# Supplementary Note: Side-chain replacements in a two-helix interface between a minibinder and a bacterial phosphatase

## The starting design and its seat on the target

The target was a phosphatase from the Rhizobium/Agrobacterium group; the sequence shown may be one domain of it. Phosphatases remove phosphate groups from their substrates.

Target sequence: MRHDIRAPETFRRYCLPSRPRGCPLKTYVIGDVHGRADLLKALPSHIEENDPNGCGYRVIFLGDIIDRGPDSMKAMEMVVRELNQNPESRLILGNHEEFMLLFLDRPDKREIVFDHWMRNGGLAAAASYGLNVGGRYGRIEEAHESLLELLHRRQNHIDAMRRAASLINDGANVFVHAGLRPGVPFEQQTTKDLRTIRSGFLDNDFDFGAMVVHGHTVTSSGLPEIRRSRIALDTGAGAGGCLSMMMVDDDGARTFFQSGSAREVVKVELSQRPDEP

The binder was a 67-residue minibinder, of which helix 1, helix 2 and the loop joining them met the target.

Starting binder sequence: MDDFSKEDGVVNYFLGLLLIALAVDSQKNPESFKKYFKLLKEFYKNHPDNKKVKKFFKKFKKYIKKK

The two are predicted to dock like this:
Amino acid sequence: MRHDIRAPETFRRYCLPSRPRGCPLKTYVIGDVHGRADLLKALPSHIEENDPNGCGYRVIFLGDIIDRGPDSMKAMEMVVRELNQNPESRLILGNHEEFMLLFLDRPDKREIVFDHWMRNGGLAAAASYGLNVGGRYGRIEEAHESLLELLHRRQNHIDAMRRAASLINDGANVFVHAGLRPGVPFEQQTTKDLRTIRSGFLDNDFDFGAMVVHGHTVTSSGLPEIRRSRIALDTGAGAGGCLSMMMVDDDGARTFFQSGSAREVVKVELSQRPDEP
Amino acid sequence: MDDFSKEDGVVNYFLGLLLIALAVDSQKNPESFKKYFKLLKEFYKNHPDNKKVKKFFKKFKKYIKKK
């Protein structure tokens, strides 16, 4: 019983530049998905077709897989499939997955958490897991109990979210859902900041000693954005934009891709704006 | 005050959530818009006598014809 879910902290230690063998590991980083299973489904095939040496790859999902878009359940199932197929792949928990876990885990706050979650795009996710949002409920608690039952039919999704990381540090890059509080060591960052920070992080050119790769705040350009200390990968998939993916090669080179309504993965060219935070 | 009165409160609550989702989420994503319209049709089928559901279904149906 005590050994069924205890993953070692080794998942936080990705040693791409220091691997003793000459077998490079490519890292693919996927921004906020928000129920866009249609956009997500093109990415795994693209990744697999571009592993010519069979040396392997990993995928890091930056979180916010669920809510807003039409197919949260399908999107999370695709994530879980990748995590099961590749033990190097990781999910970072977004604030939207946190809403679902709080709904599951806090019966004392379930009504308040449900209302907040549903007002922030959770209705689409609940519907995708099978909640009859137009049903005949005598009390709201009947809808809560129905959703609890439906979510527990997807225990593999719940387990993946419970095992998700809050941040991943591979030395050169730090992967996080929202960002980091400047001046706070990585190990002292709060999960609130890691999942929700905007002001103070986005407008600050603080040197964290690594490139901070994040989602959560939608880029104004609709493309991934590179700044001096951060890379923004939320390009608005849940609001009608594209789903973005970054690939980090074994030498640290970065390549950017987008999946759009065309069902193709397109390489995108970016320009850095080093004088902006 | 009977259980029917509480059911209308829950229906109106979910209708409000759906309308928030439409206002915030749907503008340029046809698949999300299509899903929310399907949910609104389900509301109408399940609560044909609810005045708020009727009103918003008619308004939403008219909006679609213009699109």
């Amino acid at each position: 019983m005590r050994h069924d879910i205890r993953a070692p902290e080794t998942f936080r230690r990705y040693c791409l530049p220091s691997r003793p063998r000459g077998c490079p590991l490519k890292t693919y980083v996927i921004g906020d998905v928000h129920g866009r299973a249609d956009l997500l489904k093109a990415l795994p095939s693209h990744i697999e077709e571009n592993d010519p040496n069979g040396c392997g790859y990993r995928v890091i999902f930056l979180g916010d897989i669920i809510d807003r878009g039409p197919d949260s359940m399908k999107a999370m199932e695709m994530v879980v499939r990748e995590l099961n197929q590749n033990p190097e792949s990781r999910l970072i928990l977004g604030n939207h997955e946190e809403f679902m876990l709080l709904f599951l885990d806090r019966p004392d706050k379930r009504e308040i958490v449900f209302d907040h979650w549903m007002r922030n795009g959770g209705l689409a996710a609940a519907a995708s897991y099978g909640l009859n949002v137009g049903g005949r409920y005598g009390r709201i608690e009947e809808a809560h109990e129905s959703l609890l039952e439906l979510l527990h039919r997807r225990q593999n999704h719940i387990d993946a979210m419970r095992r998700a990381a809050s941040l991943i540090n591979d030395g050169a890059n730090v992967f996080v859902h929202a960002g980091l509080r400047p001046g706070v060591p990585f190990e002292q960052q709060t999960t609130k900041d890691l999942r929700t920070i905007r002001s103070g992080f986005l407008d600050n050119d603080f040197d964290f000693g690594a490139m901070v790769v994040h989602g959560h705040t939608v880029t104004s350009s609709g493309l991934p954005e590179i700044r001096r200390s951060r890379i923004a990968l939320d390009t608005g998939a849940g609001a009608g934009g594209c789903l973005s993916m970054m690939m980090v090669d074994d030498d640290g080179a970065r390549t950017f891709f987008q999946s759009g309504s065309a069902r193709e993965v397109v390489k995108v060219e970016l320009s850095q704006r080093p004088d902006e935070p | 005050m009977d259980d029917f009165s509480k059911e209308d409160g829950v229906v109106n609550y979910f209708l409000g959530l759906l309308l928030i989702a439409l206002a915030v989420d749907s503008q340029k994503n046809p698949e999300s818009f299509k899903k929310y319209f399907k949910l609104l049709k389900e509301f109408y089928k399940n609560h044909p006598d609810n005045k708020k559901v009727k009103k918003f279904f008619k308004k939403f149906k008219k909006y679609i014809k213009k699109k």

Structures and outcomes alike were computed by a prediction model, and none was measured in a laboratory.

In the starting model, binder helix 1 carried most of the nonpolar contact. Binder F14 sat deepest, against target F114, L123, V133, Y137, I140 and A143. Binder V10 lay against target Y137, R139 and I140, and binder L17 and L18 covered target M118, R119 and L123. Binder Y13 hydrogen-bonded to target D115, while binder E7 formed a salt bridge with target R136. Helix 2 added binder K35 and Y36, near target P70 and R68, binder L39 on target A127, and binder F43 on target V133 and G134. Binder N46 and H47 hydrogen-bonded around target G134 to R136.

Each variant below was built on the parent sequence, meaning the best-predicted design up to that point.

## Helix 2 and the tyrosine of helix 1

The variant E31M + L39K + E42A changed three helix 2 residues. Binder L39 packed against target A127, while binder E31 and E42 only grazed target P70 and N132. E31M + L39K + E42A, applied to this binder, was predicted to yield a much looser binder of the target, and the parent sequence was kept. The model reached no reliable placement, so no new contacts could be read. A charged lysine was probably a poor substitute for leucine against alanine, but the three replacements were not separated.

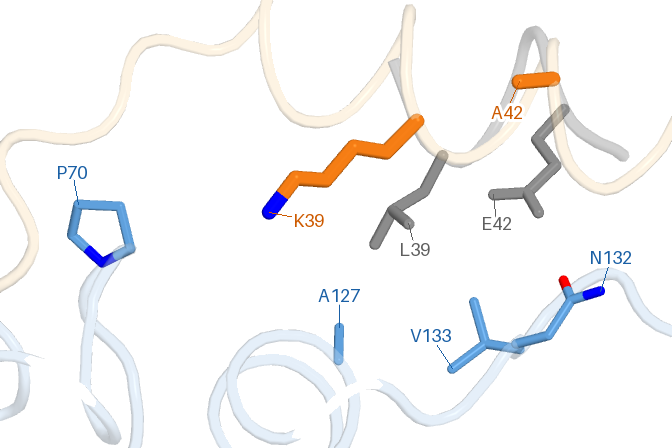
Close-up of L39K and E42A, with the variant laid onto the earlier design's pose and target P70, A127, N132 and V133 drawn; the old side chains are gray, the new ones orange and the target's residues blue. Only one of the repeated predictions is pictured each time, with dashes for its possible hydrogen bonds; the text goes by what most predictions agree on, which may be fewer bonds.

The variant Y13H + E42S paired a helix 1 replacement with one on helix 2. Binder Y13 hydrogen-bonded to target D115 and packed on D115 and I140; binder E42 grazed target N132. After Y13H + E42S, the binder was predicted to hold on to the target more loosely than the parent sequence did, so neither replacement was kept. H13 retained the hydrogen bond to D115 but lost the packing, and S42 made only slight contact with target N132 and G134. The smaller histidine ring may have covered the surface less well.

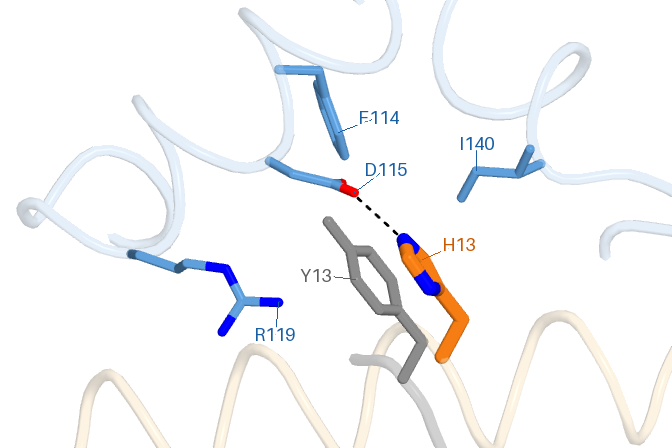
Close-up of Y13H, with target F114, D115, R119 and I140 drawn.

## The first turns of helix 1

The variant K6T + V10F + E42G centered on binder V10, which packed on target Y137, R139 and I140. Binder K6 lightly touched target G138, and binder E42 lightly touched N132. Applied to the parent sequence, K6T + V10F + E42G was predicted to disfavor binding strongly, and the parent stood. No dependable placement emerged from which to read contacts. Phenylalanine may have been too large for the space valine occupied, though the other two replacements could have contributed.

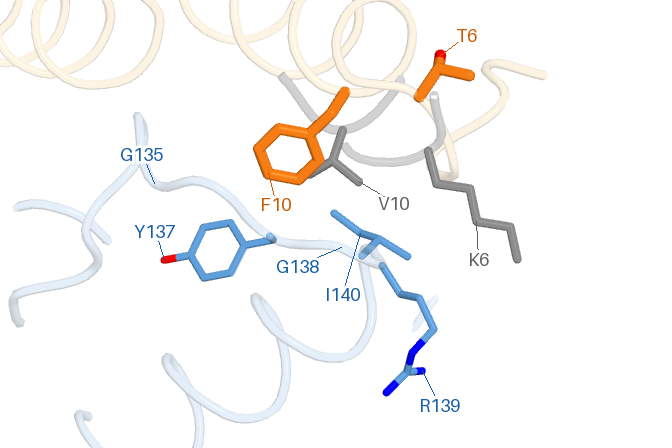
Close-up of V10F and K6T, with target G135, Y137, G138, R139 and I140 drawn.

The variant E7W + I20D replaced binder E7, which packed on target R136 and formed a salt bridge with it, and binder I20, which skimmed target R119. E7W + I20D within the binding region was predicted to have a neutral influence on binding to the target; the parent sequence was retained. W7 still packed on R136 without the salt bridge, and D20 had no steady contact with the target. The large aromatic surface of tryptophan may have made up for the lost charge pairing.

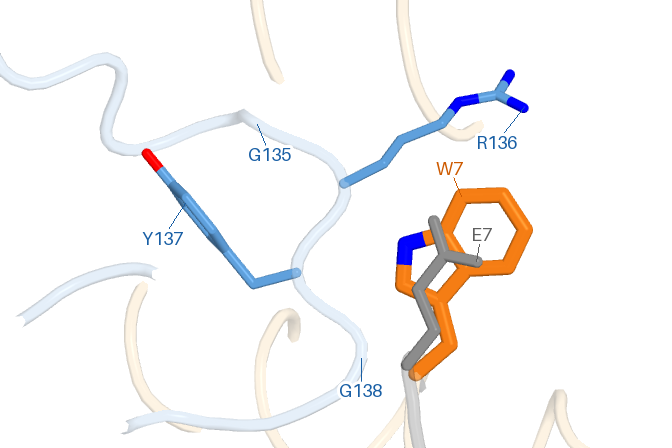
Close-up of E7W, with target G135, R136, Y137 and G138 drawn.

## The aromatic pair of helix 1

The variant Y13F + D25L removed the hydroxyl of binder Y13, which had bonded to target D115 and packed on D115 and I140. It also replaced binder D25, which barely met target R68 and G238. Where Y13F + D25L was made, this binder's predicted affinity slipped, and the parent sequence was unchanged. The whole pose shifted. F13 now packed on target F114, L123, L131, V133, Y137 and I140, while binder F14 lost its contacts with F114, L123 and Y137. Binder N12 gained a hydrogen bond to target D115, binder I20 packed on G121 and L123, and L25 had no steady contact. One aromatic residue seems to have displaced the other rather than adding to it.

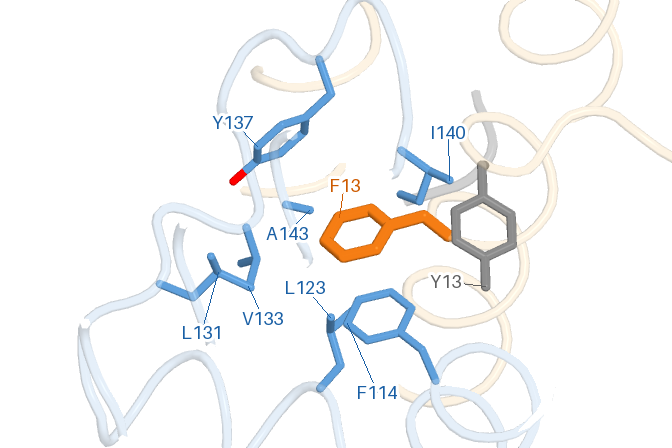
Close-up of Y13F, with target F114, L123, L131, V133, Y137, I140 and A143 drawn.

The variant F14Y + L18I made two conservative changes. Binder F14 packed on target F114, L123, V133, Y137, I140 and A143, and binder L18 packed on L123. F14Y + L18I, applied to this binder, was predicted to yield a much looser binder of the target, and the parent was kept. The model could not place the complex reliably. The added hydroxyl of tyrosine may have suited this largely nonpolar pocket poorly, although L18I was not tested apart from it.

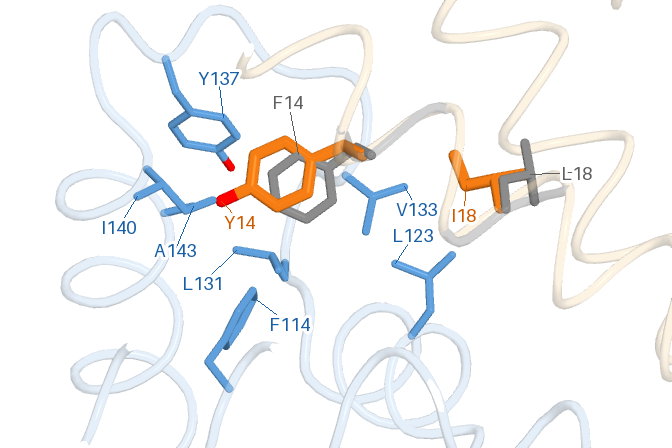
Close-up of F14Y and L18I, with the variant laid onto the earlier design's pose and target F114, L123, L131, V133, Y137, I140 and A143 drawn.

## Along the length of helix 1

The variant V10D + E42Q put an acid where binder V10 had packed on target Y137, R139 and I140, and an amide where binder E42 had brushed N132. After V10D + E42Q, the binder was predicted to hold on to the target far more loosely than the parent sequence did, so the parent remained. No trustworthy contacts could be assigned. Aspartate probably gave up nonpolar packing that its possible attraction to R139 did not repay.

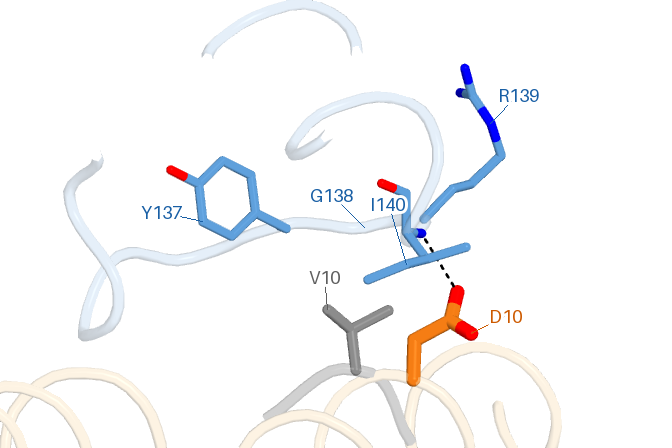
Close-up of V10D, with target Y137, G138, R139 and I140 drawn.

The variant L17R + K35E altered charge on both helices. Binder L17 packed on target M118 and R119. Binder K35 packed on target P70 and hydrogen-bonded to its backbone. Applied to the parent sequence, L17R + K35E was predicted to be binding-neutral, and it was not carried forward. R17 packed on target M118, R119 and L123 but brought like charge close to R119. E35 stayed against P70 without the hydrogen bond, and binder Y13 gained contact with M118. The extra packing may have balanced the unfavorable charge and the lost bond.

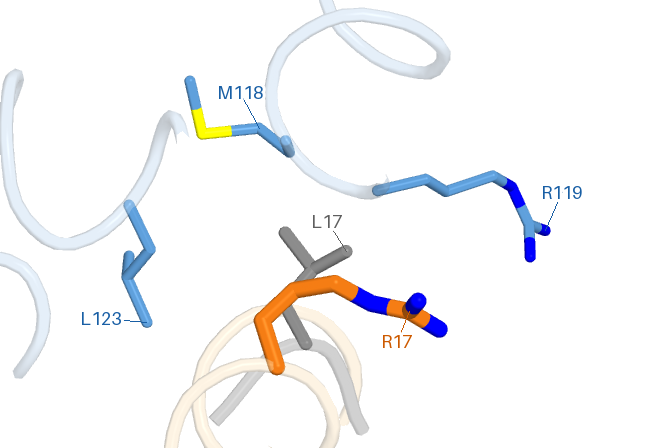
Close-up of L17R, with target M118, R119 and L123 drawn.

The variant E7L + F14S removed the acid that paired with target R136 and the phenylalanine that packed on target F114, L123, V133, Y137, I140 and A143. E7L + F14S within the binding region was predicted to disfavor binding to the target strongly, leaving the parent sequence in place. No reliable pose was available for comparison. Serine is small and polar, so it probably left much of the pocket unfilled; the share due to E7L is unknown.

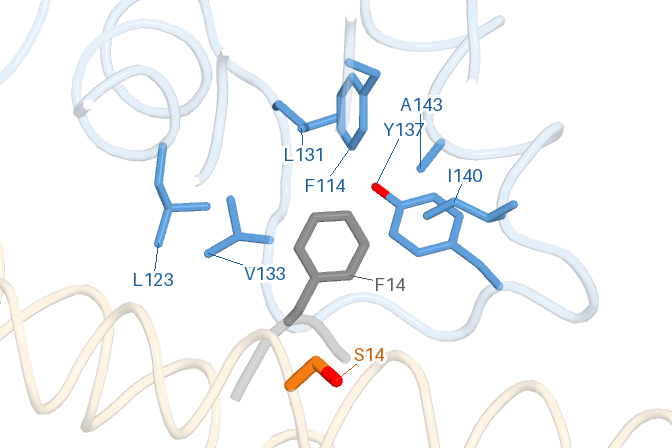
Close-up of F14S, with the variant laid onto the earlier design's pose and target F114, L123, L131, V133, Y137, I140 and A143 drawn.

## Helix 2 and the connecting loop

The variant K35F + N46G changed both ends of the helix 2 contact. Binder K35 packed on target P70 and hydrogen-bonded to its backbone. The side chain of binder N46 bonded to the backbone of target G134, and its own backbone bonded to R136. Where K35F + N46G was made, this binder's predicted affinity climbed, and both replacements entered the parent sequence. F35 packed on target P70 and A124, while G46 kept only the backbone hydrogen bond to R136. The nonpolar ring of phenylalanine plausibly suited proline and alanine better than lysine did, though the pair was not split.

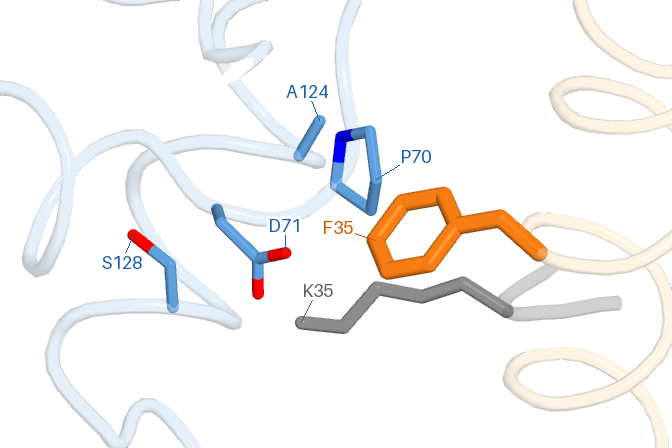
Close-up of K35F, with target P70, D71, A124 and S128 drawn.

The variant N29D + K38Q changed binder N29 in the loop, which packed on target G240, and binder K38, which had no steady contact with the target. N29D + K38Q, applied to this binder, was predicted to yield a binder equivalent to the parent sequence, which was retained. D29 formed a salt bridge with target R36 and stayed against G240; Q38 remained without steady contact. Binder F14 lost its packing on F114, which may have offset the new charge pairing.

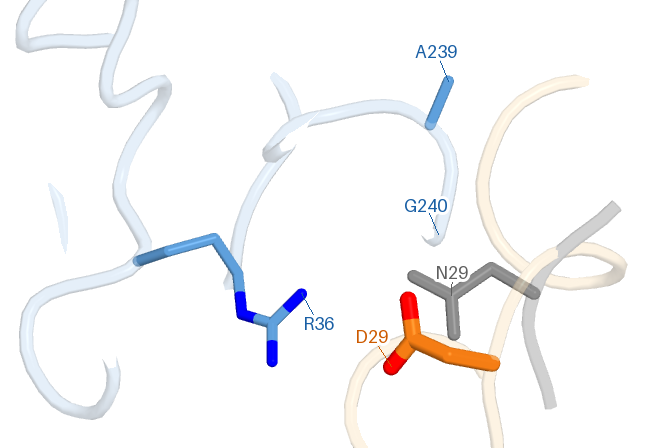
Close-up of N29D, with target R36, A239 and G240 drawn.

## Charge and aromatic contacts on helix 1

The variant E7R + Y13F + F56E reversed the charge of binder E7, which formed a salt bridge with target R136 and a backbone-to-backbone hydrogen bond with G138. Binder Y13 packed on target F114, D115 and I140 and hydrogen-bonded to D115; binder F56, in helix 3, had no steady contact. After E7R + Y13F + F56E, the binder was predicted to hold on to the target far more loosely than the parent sequence did, and nothing was carried forward. The pose shifted, and R7 merely grazed target E111. F13 packed on F114, D115, M118 and R119, but binder V10 lost Y137, R139 and I140. New contacts from binder Y36 to R68, L39 to V133 and D49 to R136 did not compensate, and E56 made no steady contact. Repulsion between R7 and target R136 may have driven the shift.

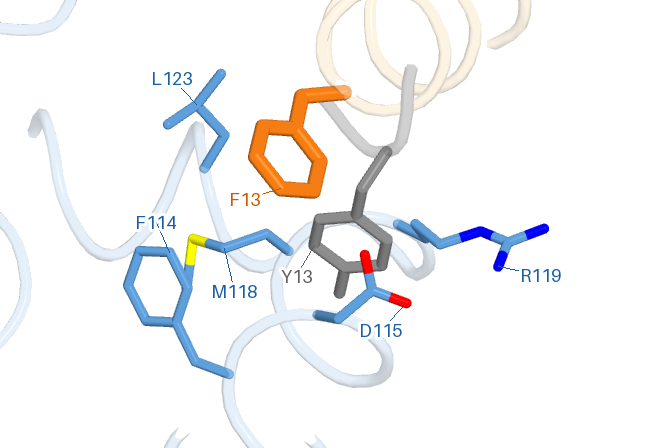
Close-up of Y13F, with the old binder laid onto the new pose and target F114, D115, M118, R119 and L123 drawn.

The variant K6E + Y13F placed an acid at binder K6, which lightly touched target G138 and R139, and again removed the hydroxyl of binder Y13, with its contacts to F114, D115 and I140. Applied to the parent sequence, K6E + Y13F was predicted to favor binding, and both replacements were carried forward. E6 packed on target R139, although it also lay near the like-charged E141. F13 lost the hydrogen bond to D115 but packed on F114, D115, M118 and I140. Binder E7 gained G138 and L39 gained V133, while F14 lost F114 and H47 lost its bonds to the backbone of G134 and G135. Opposite charge between E6 and R139 may have helped.

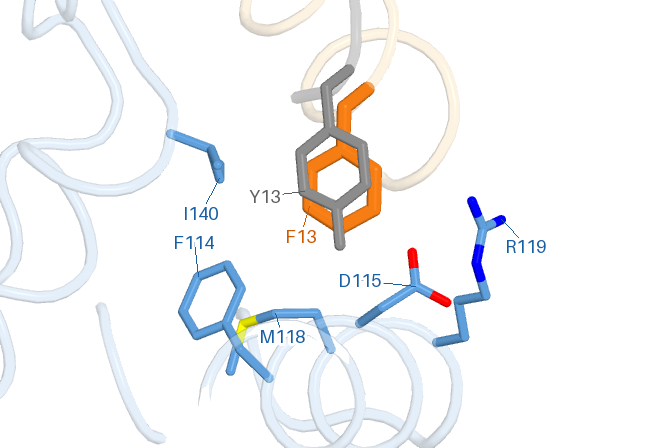
Close-up of Y13F, with target F114, D115, M118, R119 and I140 drawn.

The variant E6M + F14L + E42Q removed that new acid, which packed on target R139, and shortened binder F14, which packed on L123, Y137, I140 and A143. Binder E42 only skimmed target V133 and G134. E6M + F14L + E42Q within the binding region was predicted to disfavor binding to the target strongly, so the parent sequence stood. M6 barely met G138, L14 made only slight contact with V133 and Y137, and binder E7 lost G138. Q42 gained a hydrogen bond to target N132. Leucine, smaller than phenylalanine and without its ring, probably filled the pocket poorly.

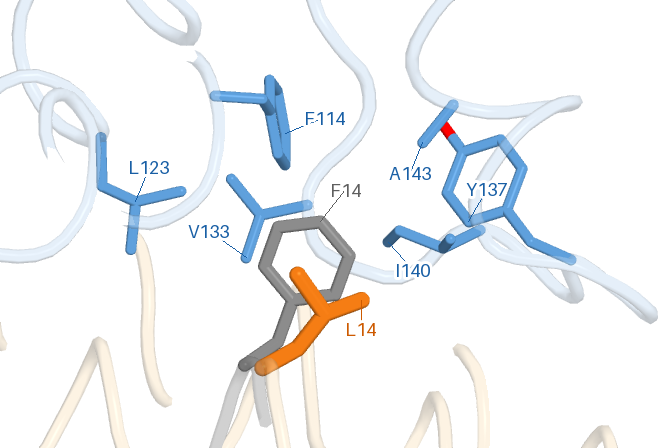
Close-up of F14L, with target F114, L123, V133, Y137, I140 and A143 drawn.

## Nonpolar contacts on both helices, and the loop

The variant F13Q + F35K + L39K replaced three nonpolar residues. Binder F13 packed on target F114, D115, M118 and I140, F35 on P70 and A124, and L39 on A127 and V133. Where F13Q + F35K + L39K was made, this binder's predicted affinity slipped by a wide margin, and the parent sequence was kept. The model gave no placement firm enough to interpret. Polar and charged side chains were probably poor replacements for this nonpolar packing, but their separate costs are unknown.

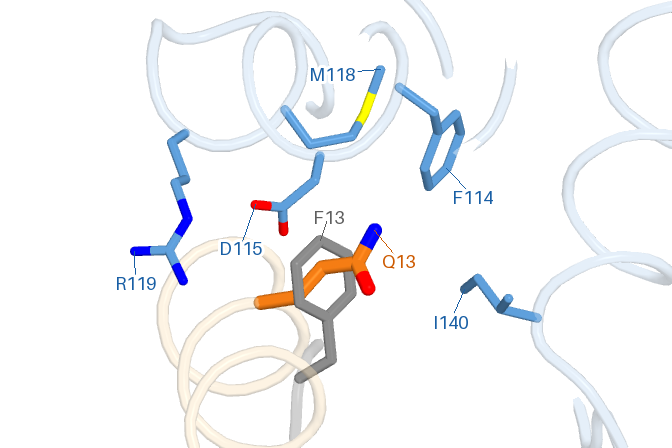
Close-up of F13Q, with target F114, D115, M118, R119 and I140 drawn.

The variant N12A + S32M changed two binder residues without steady target contact. N12A + S32M, applied to this binder, was predicted to yield a much looser binder of the target, and neither replacement was retained. The pose shifted: A12 grazed target R119 and M32 packed on R36. Binder N29 bonded to the backbone of G240, Y36 packed on R68 and L39 on A124. Binder E7 lost both its backbone hydrogen bond and its packing with G138, and E6 moved away from E141. The contacts do not fully explain so large a loss.

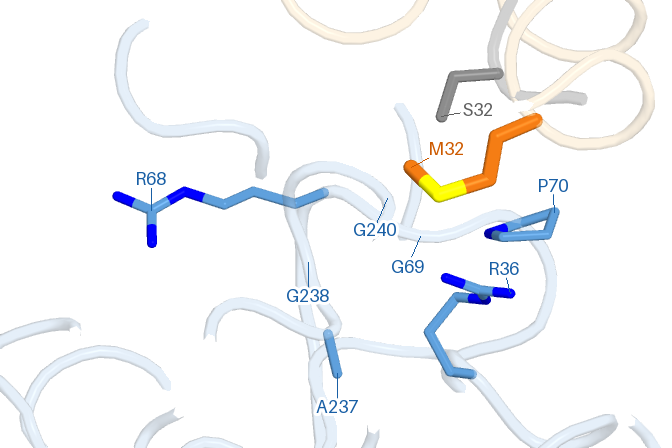
Close-up of S32M, with target R36, R68, G69, P70, A237, G238 and G240 drawn.

The variant D25T + N29D + F43L changed binder D25, which had no steady contact, N29, which packed on target G240, and F43, which packed on V133. After D25T + N29D + F43L, the binder was predicted to hold on to the target more tightly than the parent sequence did, and all three replacements were carried forward. D29 packed on target A239 and G240 and hydrogen-bonded to the backbone of G240. L43 still packed on V133, and T25 made no steady contact. Binder E7 gained R136 and Y137 but lost G138; F14 gained V133 but lost I140 and A143. The added polar contact from D29 may have contributed, though N29D had been neutral alongside K38Q.

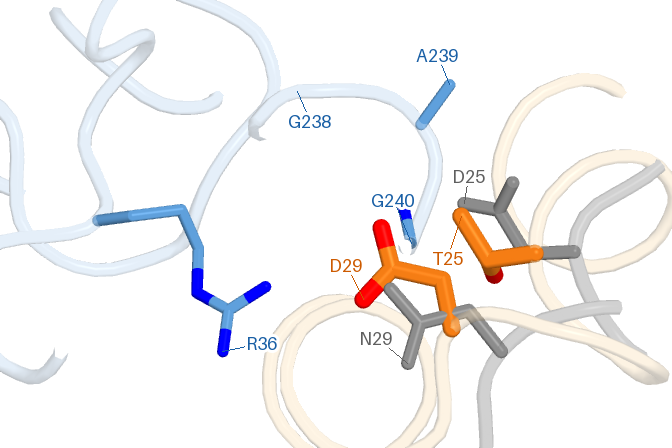
Close-up of N29D and D25T, with target R36, G238, A239 and G240 drawn.

## The final complex

The best-predicted design was the product of this last variant. It combined K6E, Y13F, D25T, N29D, K35F, F43L and N46G, and was predicted to bind far better than the starting design.

Final binder sequence: MDDFSEEDGVVNFFLGLLLIALAVTSQKDPESFKFYFKLLKELYKGHPDNKKVKKFFKKFKKYIKKK

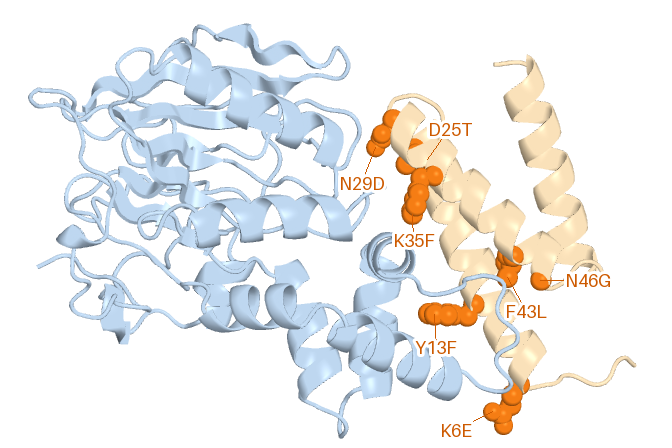
The whole final complex, with the target pale blue, the binder pale orange and the side chains that differ from the start shown as orange spheres.

## What this target wants from a binder

The predictions favor a nonpolar core along binder helix 1. Position 14 calls for phenylalanine: tyrosine, serine and leucine all appeared in much weaker predicted variants, always with other replacements. Position 10 favors valine over both bulky phenylalanine and charged aspartate, with the same caution. Position 13 is best kept aromatic. Phenylalanine served well there beside K6E but not in two other combinations, so its value depends on the surrounding pose.

Acids suit the start of helix 1, where E6 can meet target R139 and E7 can pair with target R136. Tryptophan was tolerated at position 7, whereas arginine risks repulsion from R136. Position 17 accepted either leucine or arginine in the variants tried.

On helix 2, the predictions favor phenylalanine at position 35, against target P70 and A124, and leucine at position 39, against A127 and V133. Lysine at position 39 appeared only in much weaker variants. Leucine at position 43 can keep the contact with V133, and glycine at position 46 can keep the backbone bond to R136. In the loop, aspartate at position 29 was neutral or part of a gain.

The main things to avoid are polar or charged groups in the nonpolar core, and changes that tilt the binder away from target Y137 to I140. Even residues without steady contacts deserve care, as N12A + S32M suggests. Because most replacements were tested together, these preferences are guides for further single-residue tests, not settled rules.